The target is a DsrE family protein from Sulfolobaceae.

Target sequence: MKYLISVLTDPTESRSNMAKVAHAILYAIELKKNGHEVLIYFDGGGIKAVENENLRKYIDLVVKEGLIYGACGYCASPSHIGGKEKIEKIGIRLIGNEDNHLGIAELVNEGYYPIIV

Starting binder: MKRYGIEQMNIDTADFGEPEYKDFDTIDEAVDYAIEDSKTSDFMPKDFDDVYLLKSDDLAILILWSKDKEDDDIYFIAVWEV

Predicted starting complex, target first:
Amino acid sequence: MKYLISVLTDPTESRSNMAKVAHAILYAIELKKNGHEVLIYFDGGGIKAVENENLRKYIDLVVKEGLIYGACGYCASPSHIGGKEKIEKIGIRLIGNEDNHLGIAELVNEGYYPIIV
Amino acid sequence: MKRYGIEQMNIDTADFGEPEYKDFDTIDEAVDYAIEDSKTSDFMPKDFDDVYLLKSDDLAILILWSKDKEDDDIYFIAVWEV
């Protein structure tokens, strides 16, 4: 099966949100371990997970394991949440840009089952 | 010898243990130490059902599923080269 884990939860808002993002990382690793194809997408406030110091080691590992689709480039643009340079430096590509807000429909059309966290 | 950091996280509560820094020749040795140290840690559960290791040259994540009836949370241990 093909899975897309779309992380919208901002881990900086609460400890509960931090735990939710950590579970998204767990789900990606578990699904991969069980022989599934898995991609993580950071969207909305969830793009803050990419540069979060407490999560950084876990993010770095899932990047190295090829489990990242990308982060929302519209959301990461300076006129919105920002952070696009830091996200790219970590090795996560931007999907879309400040003029092109892309969602998840293209991956769903390719057969990815979406899990929203 | 290389310097490694070791940090535990309870992913259900988002609590973090105190990071430890220690020198080892290889990340495999650091991971072995982190597993043994977790067995006597006040932060970690006393017993694990499953342990899963995901590793690169300079970074490892252990996922630990507790079988402790009093603490059934899931834990990460991160081991990284400083």

All structures and binding effects described here are computed predictions, not measurements.

The first mutant is A14G+Y52L+L59V. In the starting binder, loop residue A14 rests on target R15 and M18, while strand residue Y52 meets target I29 and K33, and L59 meets target K57, D60 and L61. If these replacements were made, binding would probably be severely compromised. The model finds no reliable binding arrangement. All three side chains shrink, so lost packing is a plausible cause, though none can be singled out. The starting design remains the incumbent, the best design so far.

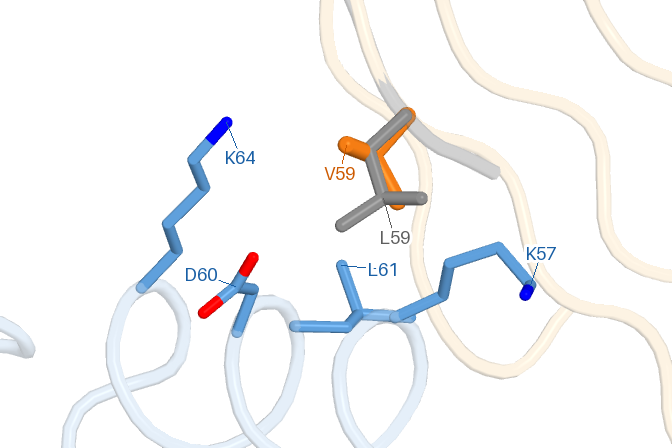
Binder L59V overlaid on the incumbent's pose, with the old side chain gray, the new one orange, and target K57, D60, L61 and K64 blue. The close-ups each come from a single predicted structure, whose polar contacts are dashed; the discussion ignores those that don't recur across predictions.

D12T+M44F+L54F alters binder D12, which hydrogen-bonds to target H23, M44, which has no lasting target contact, and L54, which lies against target I29, L61 and E65. In this variant, the binder's predicted hold on the target is far weaker. No dependable complex emerges. Disturbing the hydrogen bond or crowding the strand with a ring could each contribute.

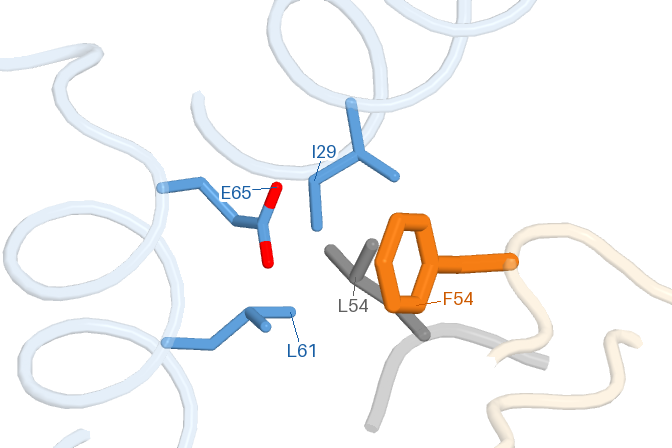
Binder L54F beside target I29, L61 and E65.

E7D+L54F pairs the same phenylalanine with a replacement on the binder's first strand, where E7 forms a salt bridge with target K57. Per the model, the pair probably impairs recognition severely. The binder's placement becomes uncertain. Aspartate keeps the charge but may be too short to reach the lysine, although its effect cannot be separated from that of L54F.

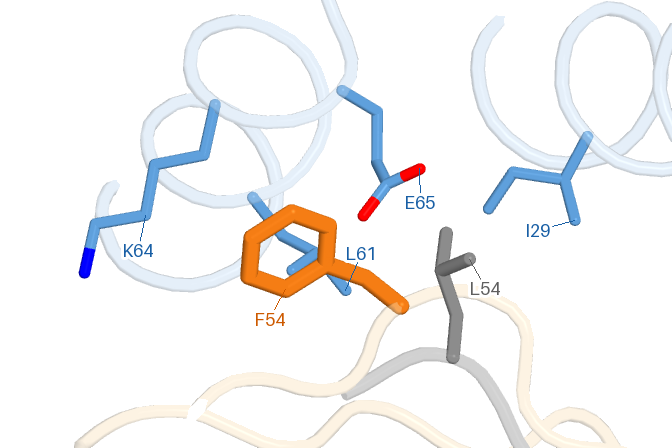
Binder L54F overlaid on the incumbent's pose, with target I29, L61, K64 and E65.

M9S+Y52F changes binder M9, which reaches from the first strand to target A22 and Y58, and removes the hydroxyl from Y52, next to target I29 and K33. If both changes were made, binding would probably suffer greatly. The model cannot place this mutant with confidence. Serine is small and polar, and may leave bare the nonpolar surface that methionine covers.

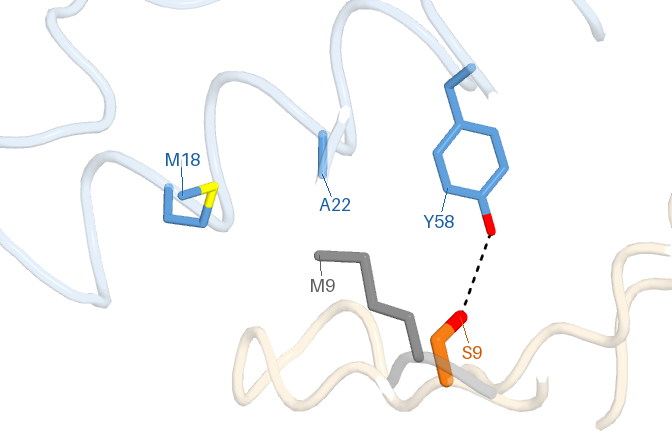
Binder M9S near target M18, A22 and Y58.

A14G+I61V trims the binder's loop alanine, which touches target R15 and M18, and I61 on the fourth strand, which touches target Y58 and L61. In this variant, the binder's modelled hold is stronger. G14 only grazes target R15, M18 and A19, and V61 keeps both partners. Binder M9 and F16 now pack against target M18, and binder D15 against target R15. Glycine may let the loop settle closer, though valine could share the credit. This mutant becomes the incumbent.

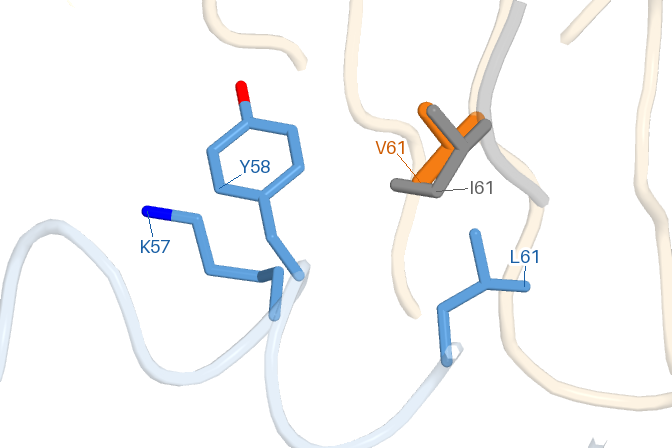
Binder I61V with target K57, Y58 and L61.

G14A+F16L restores the methyl group at binder position 14 and replaces loop residue F16, which lies on target M18 and N54. Per the model, this probably impairs recognition. A14 touches target M18, but L16 retains only target N54. Binder W65 gains contact with target E30, while binder M9 and D15 lose their packing on target A22 and R15, respectively. The loop seems to fit better with glycine and the aromatic ring together.

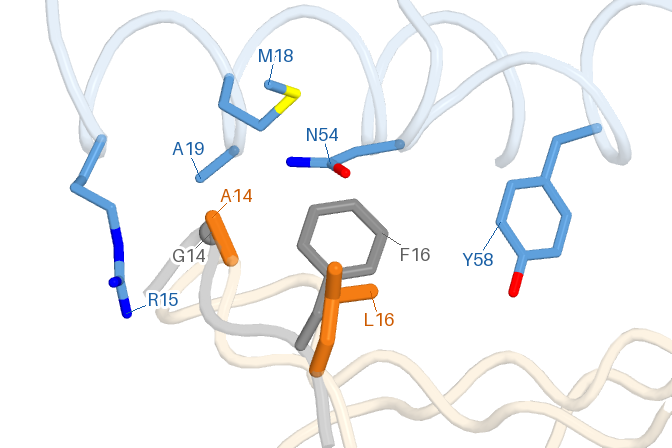
Binder G14A+F16L among target R15, M18, A19, N54 and Y58.

I11L+G14D+L54M involves binder I11, a loop residue that contacts target A22, H23 and L26 and makes a backbone hydrogen bond to H23. It also replaces the lightly touching G14, and L54, which now rests on target I29 and L61. If these replacements were made, binding would probably be badly compromised. No credible docking results. The loop may tolerate neither altered branching at 11 nor a charged side chain at 14, but the methionine could also matter.

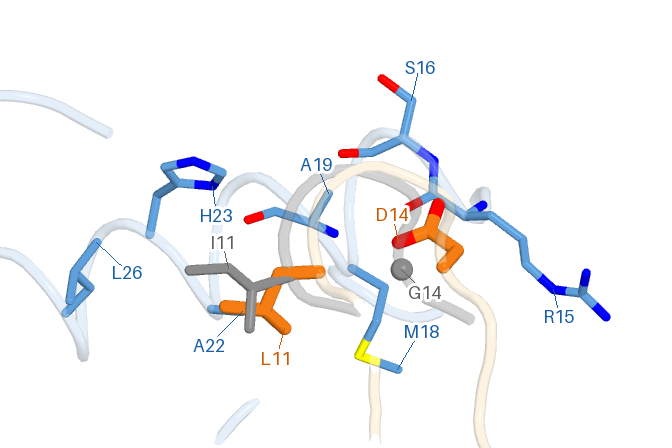
Binder I11L+G14D overlaid on the incumbent's pose, near target R15, M18, A19, A22, H23 and L26.

G14A+V61L+F76M combines the loop alanine with two changes in the binder's sheet, where V61 touches target Y58 and L61, and F76 touches target I25, L26 and Y58. In this variant, the expected hold is much weaker. A14 gains packing and a backbone hydrogen bond to target R15, and the new leucine keeps valine's partners. However, M76 misses target I25, binder I11 loses its hydrogen bond to target H23, and binder M9 and D15 lose packing. Local gains apparently cannot offset a displaced loop and the loss of a broad ring.

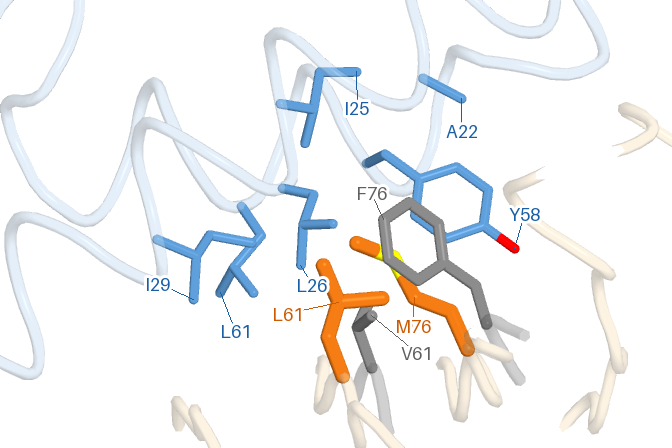
Binder V61L+F76M facing target A22, I25, L26, I29, Y58 and L61.

I11T+L59H+A78L replaces binder I11, against target A22, H23 and L26; L59, against target K57, D60, L61 and K64; and A78, against target K57 and Y58. Per the model, recognition is probably greatly impaired. With no trustworthy complex to inspect, the reasons are conjectural: two hydrophobic contacts become more polar, and leucine may overfill the space that alanine occupies.

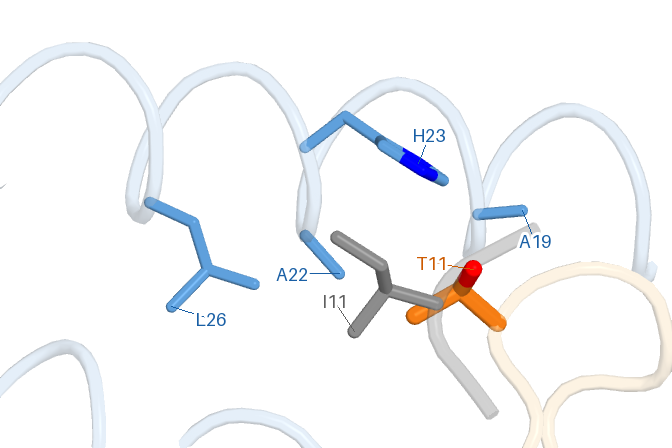
Binder I11T beside target A19, A22, H23 and L26.

Y52I+L54Q+F76W changes binder Y52 and L54, which both lean on target I29, and F76, which covers target I25, L26 and Y58. If all three were made, binding would probably be greatly reduced. The prediction settles on no clear orientation. Glutamine brings a polar amide to a nonpolar patch, and tryptophan may be too large for the phenylalanine site.

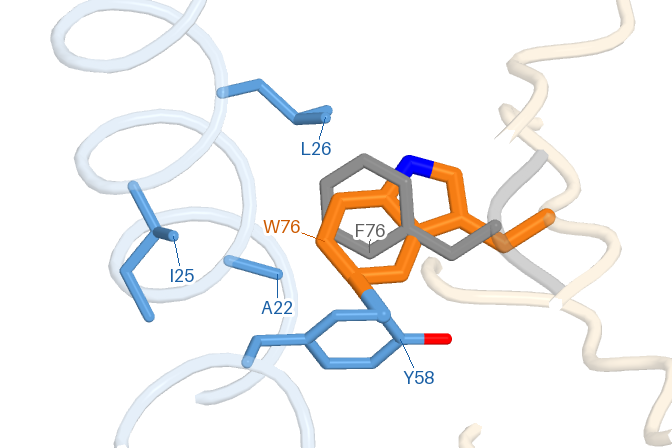
Binder F76W with target A22, I25, L26 and Y58.

I11V+V51P+S56A shortens the binder's isoleucine at target A22, H23 and L26. It also replaces loop residue V51, which has no persistent target contact, and S56 on the third strand, which brushes target K64. In this variant, the predicted hold is stronger. V11 gives up target L26 but keeps A22, H23 and the backbone hydrogen bond. A56 packs against target K64, whose salt bridge passes from binder D58 to D57. Valine preserves a nonpolar, beta-branched shape, and proline may stiffen its loop, but their shares in the gain are unknown. All three replacements enter the incumbent.

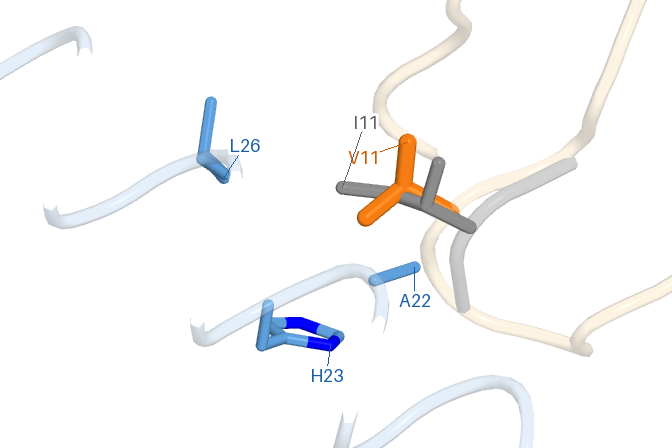
Binder I11V beside target A22, H23 and L26.

T13I+F16L+L59I alters binder T13, which skims target R15 and A19; F16, on target M18 and N54; and L59, on target K57, D60 and L61. Per the model, the combination probably impairs recognition. I13 remains marginal, L16 loses target M18, and I59 loses target K57. Binder E7 gains packing on that lysine, but M9 parts from target M18 and A22. Both mutants carrying F16L lose its contact with target M18, suggesting that leucine lacks the ring's reach.

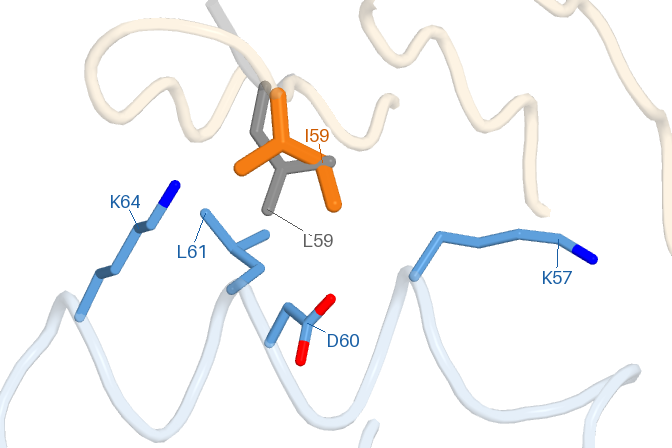
Binder L59I with target K57, D60, L61 and K64.

L54F+W80F replaces binder L54, in contact with target I29, L61 and E65, and W80 on the fifth strand, which lies along target K57. If this pair were introduced, binding would probably be compromised. F54 adds target K32 and L67 to its neighbours, and F80 still meets target K57, so the contacts do not explain the decline. Touching more residues need not mean fitting better.

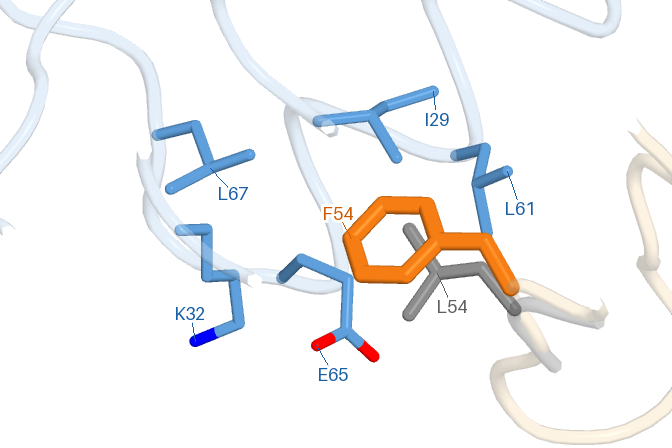
Binder L54F among target I29, K32, L61, E65 and L67.

I63K+F76L changes two residues of the binder's sheet: I63, against target L26 and I29, and F76, against target I25, L26 and Y58. In this variant, the computed hold is far weaker. K63 forms a salt bridge with target E30 in place of the nonpolar contacts, and L76 retains only target Y58. Binder M9 and Y52 also lose packing, and V11 loses its hydrogen bond. An ion pair seems a poor exchange for the hydrophobic centre of the interface.

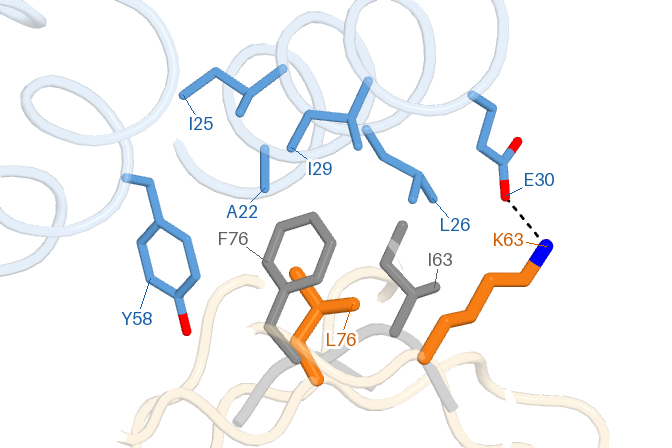
Binder I63K+F76L facing target A22, I25, L26, I29, E30 and Y58.

Y52D+V61M+A78E replaces binder Y52, on target I29 and K33; V61, on target Y58 and L61; and A78, on target K57 and Y58. Per the model, this probably impairs recognition drastically. No well-defined complex appears. Although both new acids replace residues next to target lysines, the cost of stripping water from carboxylates may exceed any attraction, and methionine may add crowding.

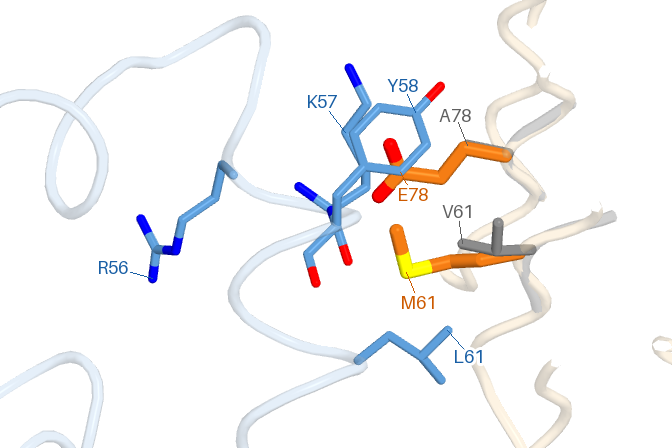
Binder V61M+A78E overlaid on the incumbent's pose, with target R56, K57, Y58 and L61.

G14E+Y52W+L59M alters binder G14, close to target R15, M18 and A19; Y52, on target I29 and K33; and L59, on target K57, D60 and L61. If these changes were made, binding would probably be severely weakened. The binding geometry is left unresolved. Every mutant that replaces G14 fares worse, consistent with a loop that has little room there, though each carries other replacements too.

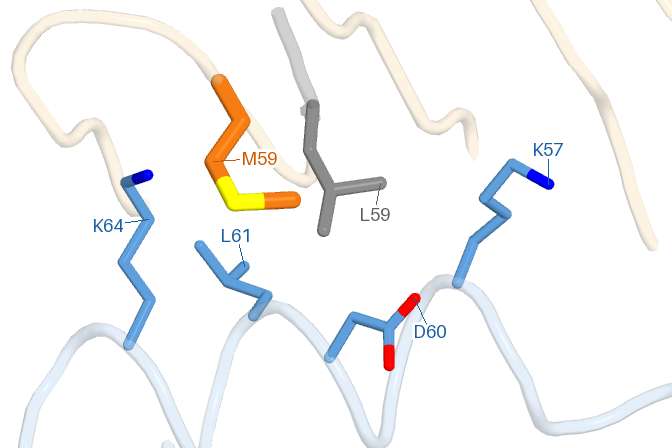
Binder L59M near target K57, D60, L61 and K64.

I27L+L53M+L59V changes binder I27 in the helix and L53 on the third strand, neither in sustained contact with the target, together with L59, against target K57, D60 and L61. In this variant, the predicted hold is stronger. V59 keeps target K57 and L61 but releases D60. Binder L54 gains target K32, binder F76 gains target A22, and the salt bridge to target K64 returns from binder D57 to D58. Small adjustments within the binder may seat its sheet better. L59V also occurs in the first mutant, so a poor combination need not rule out each of its parts. All three replacements are kept.

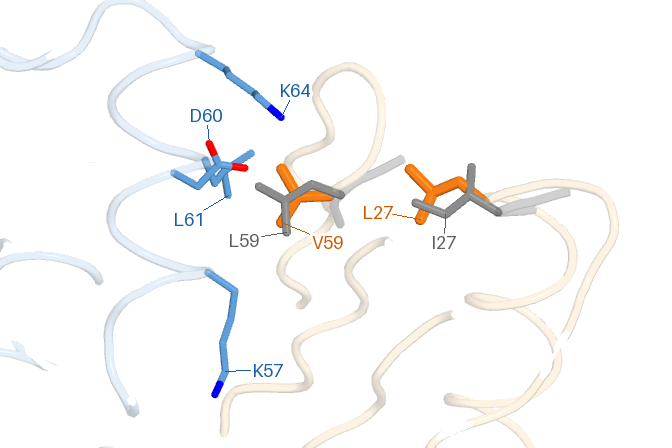
Binder I27L+L59V, with target K57, D60, L61 and K64.

This last incumbent is the best design overall and is predicted to bind far better than the start. It carries I11V+A14G+I27L+V51P+L53M+S56A+L59V+I61V.

Final binder: MKRYGIEQMNVDTGDFGEPEYKDFDTLDEAVDYAIEDSKTSDFMPKDFDDPYMLKADDVAVLILWSKDKEDDDIYFIAVWEV

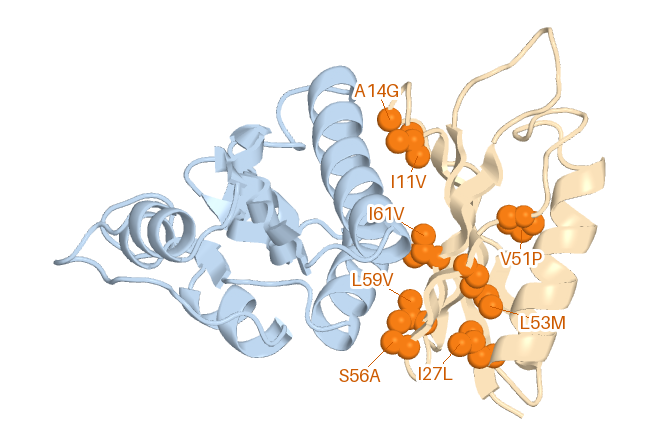
The final complex, with the target pale blue, the binder pale orange, and side chains that differ from the start as orange spheres.

For this target, the predictions favor a hydrophobic sheet laid across the helical surface formed by target A22, I25, L26, I29, Y58 and L61. On the binder, that means phenylalanine at 76, tyrosine at 52, aliphatic residues at 54, 63 and 74, and compact side chains at 59, 61 and 78. Beside the sheet, the favored binder holds target M18, A22 and H23 through methionine at 9, valine and its backbone hydrogen bond at 11, and phenylalanine at 16, with glycine at 14 in the intervening loop. Charges are favored at the rim, where binder E7, D15 and D58 pair with target K57, R15 and K64, respectively, and binder W80 and A56 pack against the two lysines.

The predictions disfavor combinations that put polar or charged groups at nonpolar contacts, replace the binder's rings at 16 and 76, give position 14 a side chain, or add bulk at 54, 61 or 78. Because every mutant carries several replacements, these preferences are inferences from combinations, and the favored ones make modest trims at the interface while leaving its aromatic residues in place.